# Shaping a minibinder against a SpoOB alpha-helical domain

The target is a SpoOB alpha-helical domain-containing protein from Syntrophomonadaceae, possibly just one domain of it: MNDEQIVQMLRQARHEWGNHLQVINGYLDLERADDVRSYIRSLAQDLADEVIIFEKTSPRVAFYFYQQLLLARERGIKMSYQDLSVSSIETLEKNQEPLQSVVKAVGSVEDSHVAVAVHQSDQGGIVIYISIDGEPEPTVVSVME

The starting minibinder has 73 residues: GDDDLLEFALEILDSGDSKDDLLTAAKLLYIFHRLQLTDGVPDFVDDDDDDDSTDEEEEYADDIVDDAIDWAQ

The two are predicted to dock like this:
């Protein structure tokens, strides 16, 4: 992990929270406290879902997976992780996974909610499980070194 | 610790109705998020290894909120 990546993440977080506070202040100006509470609770849930990134992986791996979440969000995809069990991210970085497979699986991007699990394969390589809301079975993608 | 911030923000959301309570919850969530992103940056932690007093967190959060509001407008 280099300092430029950390600074970029902090700048992005500050930008996002500026937008969040603008929405919150707008609702408060309109005296819509219930909407404010719902909005903040949604933010709290998003942060709670992100905890797995920082508890299950090393700092360098955590920032890679977090960056992938931010890139998905830029495409209108709300991605979360169900499990992260990998020893290194070299193969993921080379292929921009799991983002590339998530974008492909979602196809038409309209505020999709996607849950992702990333595991080391017994046969080498990485297996990605992509669960899209409303679909009964996950999409399974194998990524080879 | 950091987990306490998320739990505290959620308690404020459940019990508070005032504008100040809601803004405090939002500030705590931002602080929690920033601490997660800086986890693993030893110099950052060493420079600000003070207690978790509410007065210090409110002062720091107020600066962040003011900066973010100014920046967003």
């Amino acid at each position: 992990m280099n300092d430029e990546q950390i600074v970029q993440m902090l700048r992005q977080a500050r930008h996002e929270w500026g937008n969040h506070l603008q929405v919150i202040n707008g609702y408060l100006d309109l005296e819509r406290a219930d909407d404010v509470r719902s909005y903040i609770r949604s933010l709290a849930q998003d942060l709670a879902d992100e905890v797995i990134i920082f508890e299950k992986t090393s700092p360098r791996v955590a920032f890679y997976f977090y960056q992938q979440l931010l890139l998905a969000r830029e495409r209108g995809i709300k991605m979360s992780y169900q499990d992260l069990s990998v020893s290194s991210i070299e193969t993921l970085e080379k292929n921009q996974e799991p983002l590339q497979s998530v974008v492909k699986a979602v196809g038409s991007v309209e505020d999709s909610h996607v849950a992702v699990a990333v595991h080391q394969s017994d046969q080498g390589g990485i297996v990605i499980y992509i669960s899209i809301d409303g679909e009964p079975e996950p999409t399974v993608v194998s990524v080879m070194e | 610790g950091d987990d306490d911030l998320l739990e505290f923000a959620l308690e404020i959301l459940d019990s508070g109705d005032s504008k100040d309570d809601l803004l405090t919850a939002a500030k705590l969530l931002y602080i929690f998020h920033r601490l997660q992103l800086t986890d693993g940056v030893p110099d950052f932690v060493d420079d600000d290894d003070d207690d978790d007093s509410t007065d210090e967190e409110e002062e720091y959060a107020d600066d962040i909120v003011d900066d973010a509001i100014d920046w967003a407008q």

The site is mostly helical. Its nonpolar and aromatic surface includes target Leu10, Trp17, Leu21, Ile40, Ala44, Leu47 and Phe54, with positive charge at Arg37 and Arg41. The binder meets it mainly through the first two of its three helices.

All structures and binding outcomes here are computed predictions, not laboratory measurements. Each step mutates the working design, the best so far, and is compared with it.

## p.Leu29Ile/p.Tyr30Leu

What does p.Leu29Ile/p.Tyr30Leu do in helix 2? The predicted effect is negative, so the starting design stays. Binder Leu29 rests against target Trp17, Leu43, Ala44 and Leu47, and binder Tyr30 against that same tryptophan. The mutant cannot be placed reliably, so it is only an inference that altered branching or the missing ring spoils this fit.

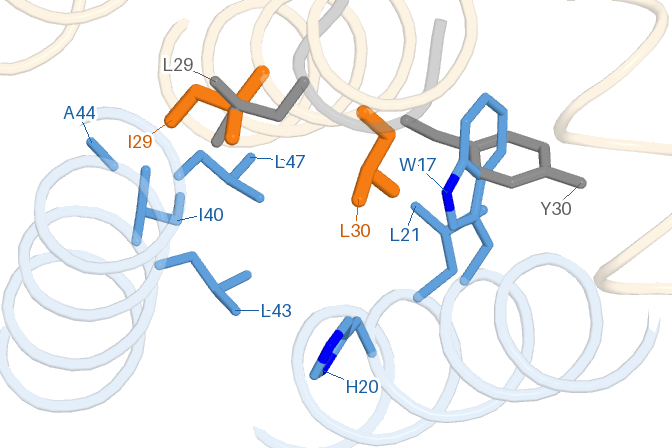
Mutations p.Leu29Ile/p.Tyr30Leu, with old side chains gray, new ones orange, and target residues including Trp17 and Leu47 blue. These views use one predicted model apiece and draw its polar contacts as dashes; only those that persist from model to model count as bonds in the text.

## p.Leu6Tyr

How does helix 1 take p.Leu6Tyr? The mutant is expected to be a stronger binder and becomes the working design. Leucine touches target Ala44 and Ala48; tyrosine keeps Ala44 and hydrogen-bonds to its backbone. That bond may outweigh the packing lost, including some at binder Leu10 and Leu29.

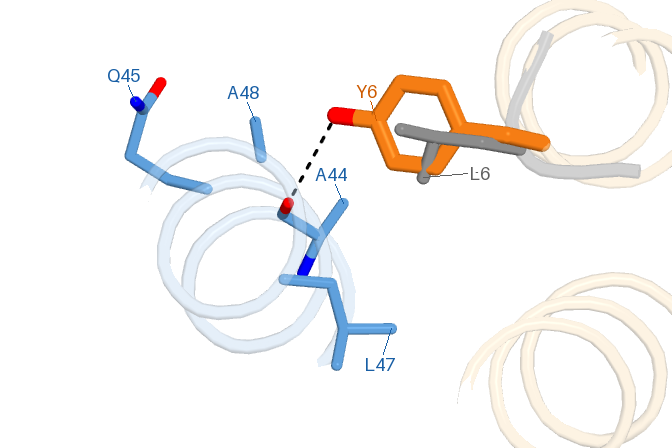
Mutation p.Leu6Tyr beside target Ala44, Gln45, Leu47 and Ala48.

## p.His33Ala/p.Val41Ala/p.Tyr60Leu/p.Asp66Glu

What follows from p.His33Ala/p.Val41Ala/p.Tyr60Leu/p.Asp66Glu, across helices 2 and 3? A weaker binder is expected, and none is kept. Binder Ala33 touches target Trp17 and Leu47 but cannot replace histidine's hydrogen bond to target Tyr66. Binder Leu60 loses tyrosine's contact with target Leu21 and hydrogen bond to Asn25.

Binder position 41 still meets target Phe63, position 66 has no stable partner either way, and binder Asp62 loses its salt bridge to target Arg14. The lost polar bonds are plausible causes, but no mutation is isolated.

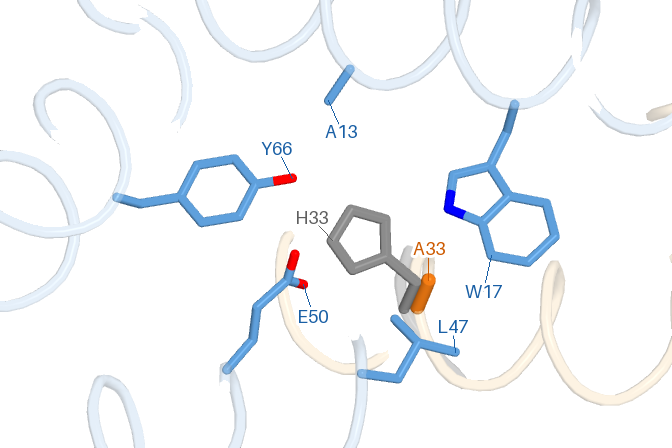
Mutation p.His33Ala among target Trp17, Leu47, Glu50 and Tyr66.

## p.Phe44Tyr/p.Tyr60Leu

And p.Phe44Tyr/p.Tyr60Leu, in the same two helices? The predicted effect is positive, and both carry forward. Binder Phe44 lies against target Ile6, Val7 and Leu10, whereas tyrosine, with its added hydroxyl, hydrogen-bonds to target Asp3. Binder Leu60 keeps target Leu21 but gives up Asn25. Since this leucine appears in both a loss and a gain, its own contribution is uncertain.

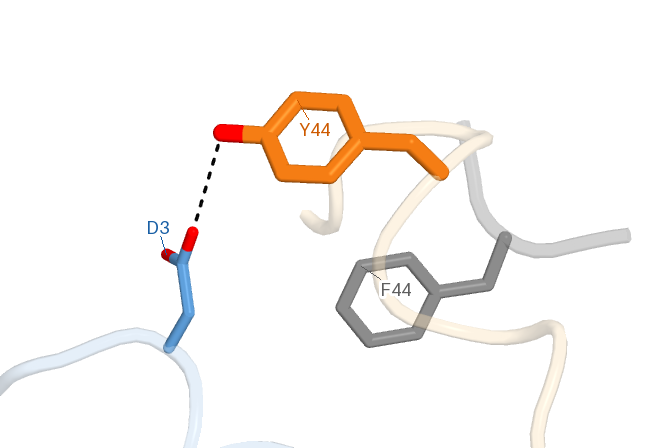
Mutation p.Phe44Tyr near target Asp3, with the old binder laid onto the new pose.

## p.Phe32Tyr/p.Asp49Gln

Does p.Phe32Tyr/p.Asp49Gln make a difference? Predicted binding is about the same, and the working design stands. Either ring at position 32 in helix 2 meets target Leu47, with no new bond for the hydroxyl. Binder loop residue Asp49 only grazes target Arg14, and glutamine finds no lasting contact.

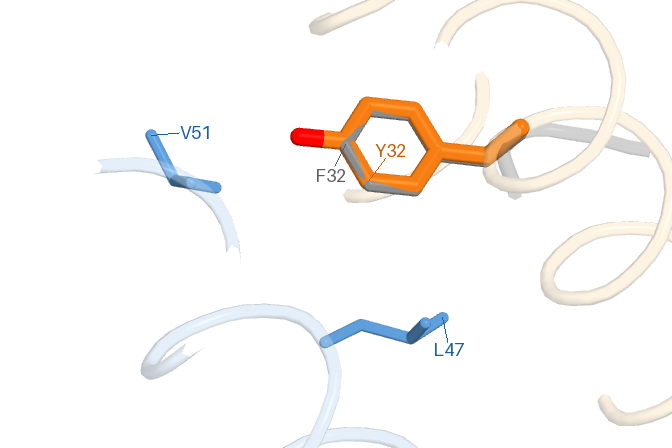
Mutation p.Phe32Tyr with target Leu47 and Val51.

## p.Tyr6Phe/p.Arg34Met

What about p.Tyr6Phe/p.Arg34Met, in helices 1 and 2? The predicted effect is neutral, so neither is kept. Binder Phe6 touches target Ala44 and Ala48 but lacks the backbone hydrogen bond. Binder Arg34 bonds to the backbone of target Leu10 while sitting near the like charge of target Arg14; methionine instead packs against target Ala13 and Arg14. Lost bonds and relieved repulsion may offset each other.

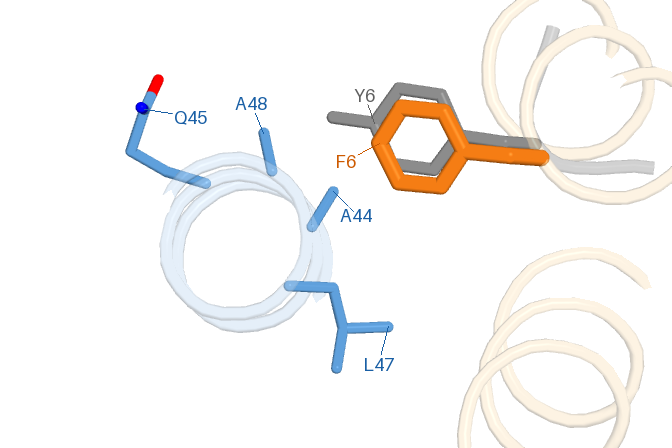
Mutation p.Tyr6Phe beside target Ala44 and Ala48.

## p.Asp67Glu

Does lengthening an acid in helix 3, p.Asp67Glu, matter? Binding is expected to stay about level, and aspartate remains. Neither side chain holds a steady contact with the target in this pose.

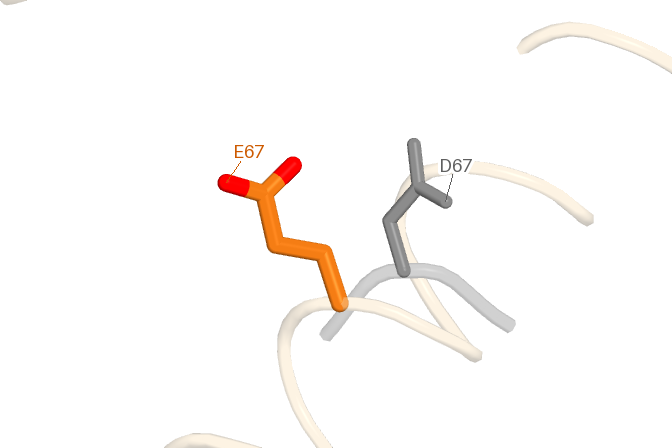
Mutation p.Asp67Glu, with the old binder laid onto the new pose and no target residue near enough to draw.

## p.Leu23Tyr/p.Glu58Asp

How does p.Leu23Tyr/p.Glu58Asp fare? It is expected to be a far weaker binder and is dropped. In helix 2, Leu23 touches target Leu28, while tyrosine meets target Leu21 instead. In helix 3, the shorter acid trades packing against target Arg14 and His15 for a salt bridge to Arg14. Binder Arg34 also loses its bond to the target backbone. The bulky ring may fit poorly, but either mutation could be responsible.

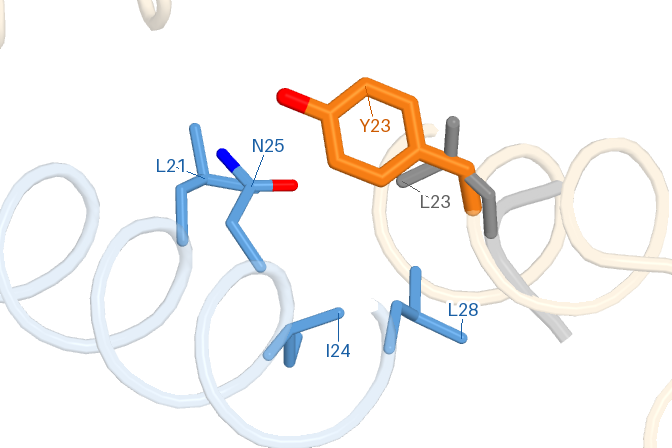
Mutation p.Leu23Tyr with target Leu21, Ile24, Asn25 and Leu28.

## p.Arg34Met/p.Glu57Leu

What happens when p.Arg34Met/p.Glu57Leu removes two charges? The predicted effect is positive, and both enter the working design. The pose shifts: in helix 3, Glu57 lies by target Gly18, Asn19 and Gln22, but Leu57 sits against the nonpolar target Ile6 and Val7.

Binder Met34 touches target Ala13, giving up arginine's backbone bond and its repulsion with target Arg14. Binder His33 gains hydrogen bonds to target Trp17 and Glu50, as it also does in the neutral Met34 step. Better-matched surfaces plausibly help, though the credit belongs to the pair.

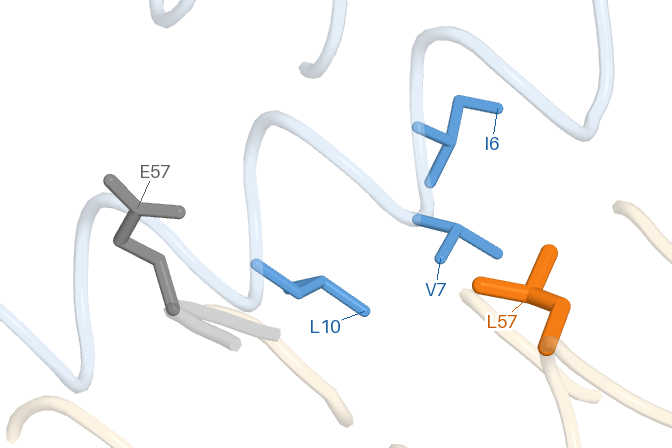
Mutation p.Glu57Leu near target Ile6, Val7 and Leu10, with the old binder laid onto the new pose.

## p.Leu23Met/p.Ser53Asp

Where does p.Leu23Met/p.Ser53Asp lead? To little predicted change, and neither is retained. In helix 2, Leu23 now only brushes target Asn25, and methionine merely skims that region. In the loop, Asp53 still touches target Asp3 but loses serine's hydrogen bond to it. A new salt bridge from binder Lys19 to target Asp29 may compensate.

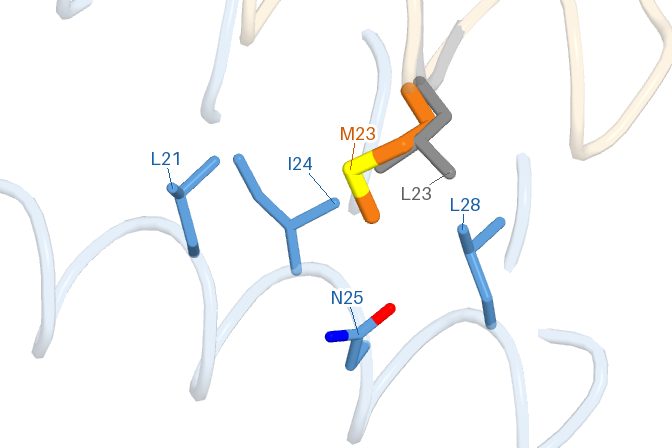
Mutation p.Leu23Met with target Leu21, Ile24, Asn25 and Leu28.

## p.Asp67Glu

What does p.Asp67Glu do in the shifted pose? Its predicted effect is again neutral, and it is set aside. Binder Asp67 now forms a salt bridge with target Arg14, which glutamate hardly reaches. That bridge seems to contribute little.

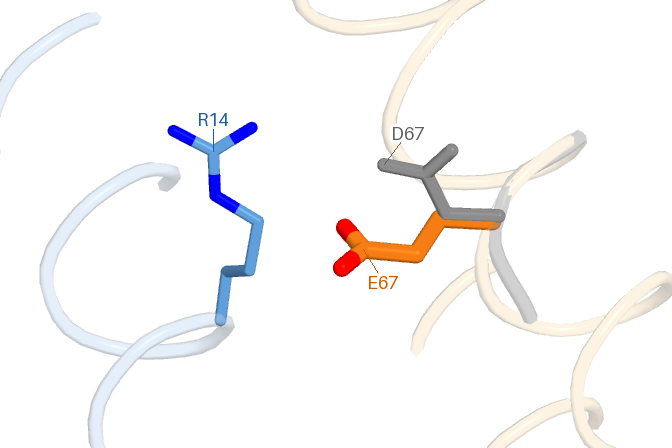
Mutation p.Asp67Glu beside target Arg14.

## p.Ile64Leu

Does moving a side-chain branch in helix 3, p.Ile64Leu, count? Expected binding is much the same, so isoleucine stays. Both isomers rest against target Leu10 and Arg14, suggesting that either shape fits.

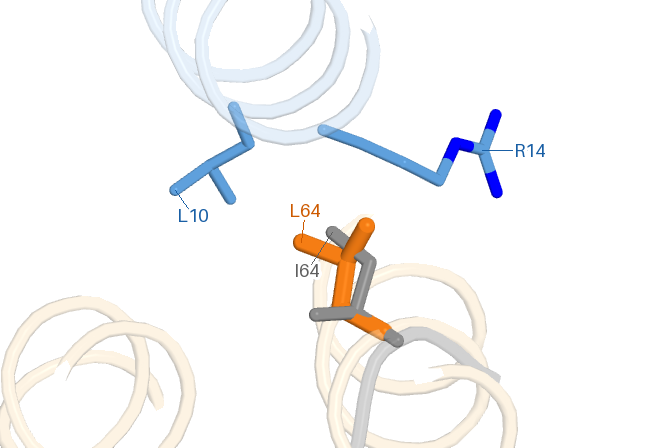
Mutation p.Ile64Leu with target Leu10 and Arg14.

## p.Leu13Phe/p.Asp47Glu/p.Thr54His/p.Asp67Glu

What comes of p.Leu13Phe/p.Asp47Glu/p.Thr54His/p.Asp67Glu? This is expected to be a stronger binder, and all four carry forward. In helix 1, Phe13 keeps leucine's contacts with target Arg37, Ile40 and Arg41. In the loop, His54 hydrogen-bonds to target Asp3 as threonine does, adding packing but losing a backbone bond, while binder Ser53 lets go of that aspartate.

Either acid at position 47 in helix 2 just grazes target Arg60, and either at binder position 67 forms a salt bridge with target Arg14. The larger rings may fill space better, but these similar contacts do not clearly explain the gain.

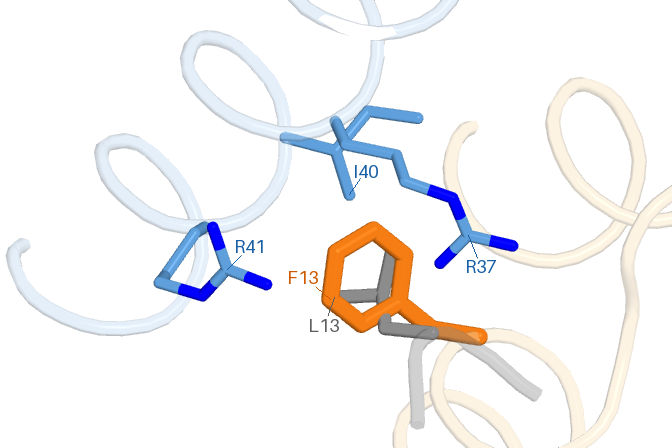
Mutation p.Leu13Phe beside target Arg37, Ile40 and Arg41.

## p.Met34Asn/p.Gln36Leu

How does helix 2 respond to p.Met34Asn/p.Gln36Leu? The predicted effect is strongly negative, and the pair is discarded. The shorter, polar Asn34 loses methionine's contact with target Ala13. Binder Leu36 keeps glutamine's contact with target Phe54 and adds Glu50 and Val51, so more contacts need not mean better predicted binding. Lost methionine packing or a nonpolar group crowding target Glu50 could be the cost.

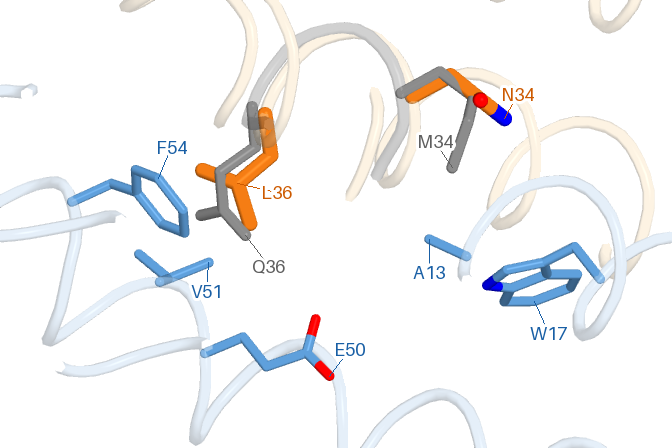
Mutations p.Met34Asn/p.Gln36Leu with target Ala13, Trp17, Glu50, Val51 and Phe54.

## p.Gly40Ala/p.Ile64Leu

And p.Gly40Ala/p.Ile64Leu, in helices 2 and 3? A stronger binder is expected, and it becomes the working design. Glycine scarcely reaches target Pro59 and Phe63, whereas alanine settles against target Phe54 and Phe63. Binder Asp43 and Glu47 also gain contact with target Pro59.

Binder Leu64 keeps target Leu10 and Arg14. As it is neutral alone in an earlier design, alanine is the likelier contributor, perhaps by filling a gap and steadying the helix.

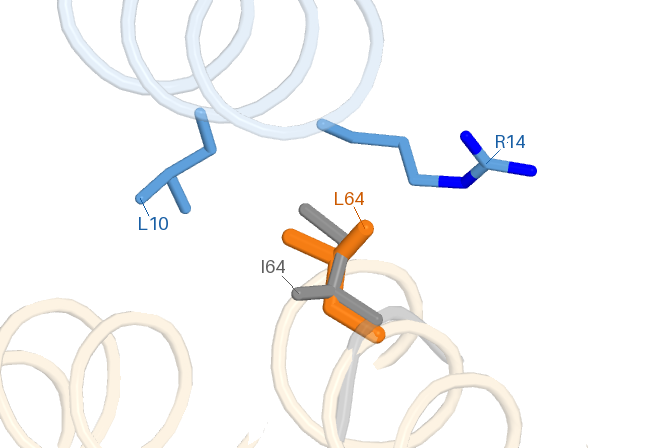
Mutation p.Ile64Leu beside target Leu10 and Arg14.

## p.Asp3Glu

Does p.Asp3Glu in helix 1 change things? The predicted effect is neutral, and it is not kept. Binder Asp3 lies near the like charge of target Glu55, while glutamate has no persistent contact. That repulsion appears to cost little.

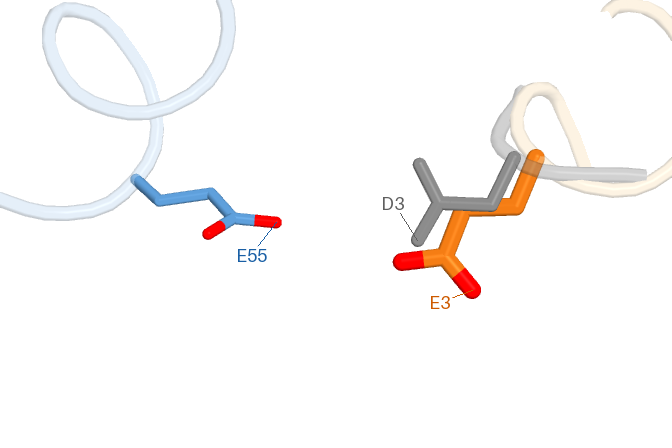
Mutation p.Asp3Glu with target Glu55.

## What this target wants from a binder

The best design comes from the p.Gly40Ala/p.Ile64Leu step. Its interface is confidently modelled, and it is expected to be a far stronger binder than the start.

Its sequence is: GDDDLYEFALEIFDSGDSKDDLLTAAKLLYIFHMLQLTDAVPDYVDEDDDDDSHDELEELADDLVDEAIDWAQ

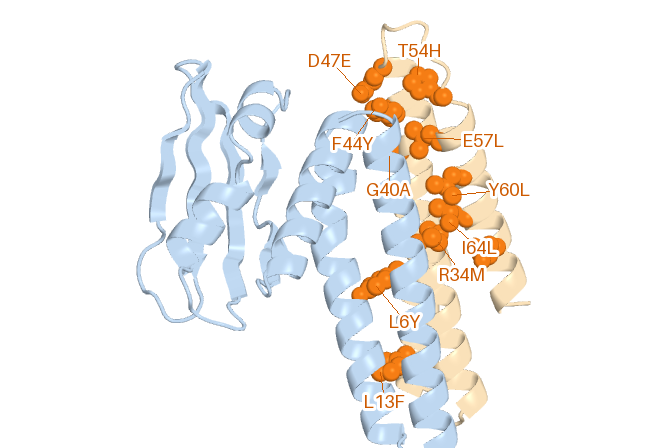
The whole final complex, with the target pale blue, the binder pale orange, and side chains that differ from the start as orange spheres.

The predictions favor a largely nonpolar helix 2, with binder Leu29 and Tyr30 against target Trp17, Met34 against target Ala13, and Leu37 and a small Ala40 against target Phe54. They also favor hydrophobic side chains on the flanking helices: binder Phe13 by target Ile40, and leucines at binder positions 57, 60 and 64 along target Ile6, Val7 and Leu10.

Polar groups are favored where they have partners: binder Tyr6 with the backbone of target Ala44, binder His33 with target Trp17 and Glu50, and binder Tyr44 and His54 with target Asp3.

The predictions lean against a positive charge beside target Arg14. They disfavor combinations that disturb binder Leu29 and Tyr30, remove His33, put tyrosine at position 23, or pair Asn34 with Leu36. Most of these preferences come from grouped mutations, so they apply most safely to the groups.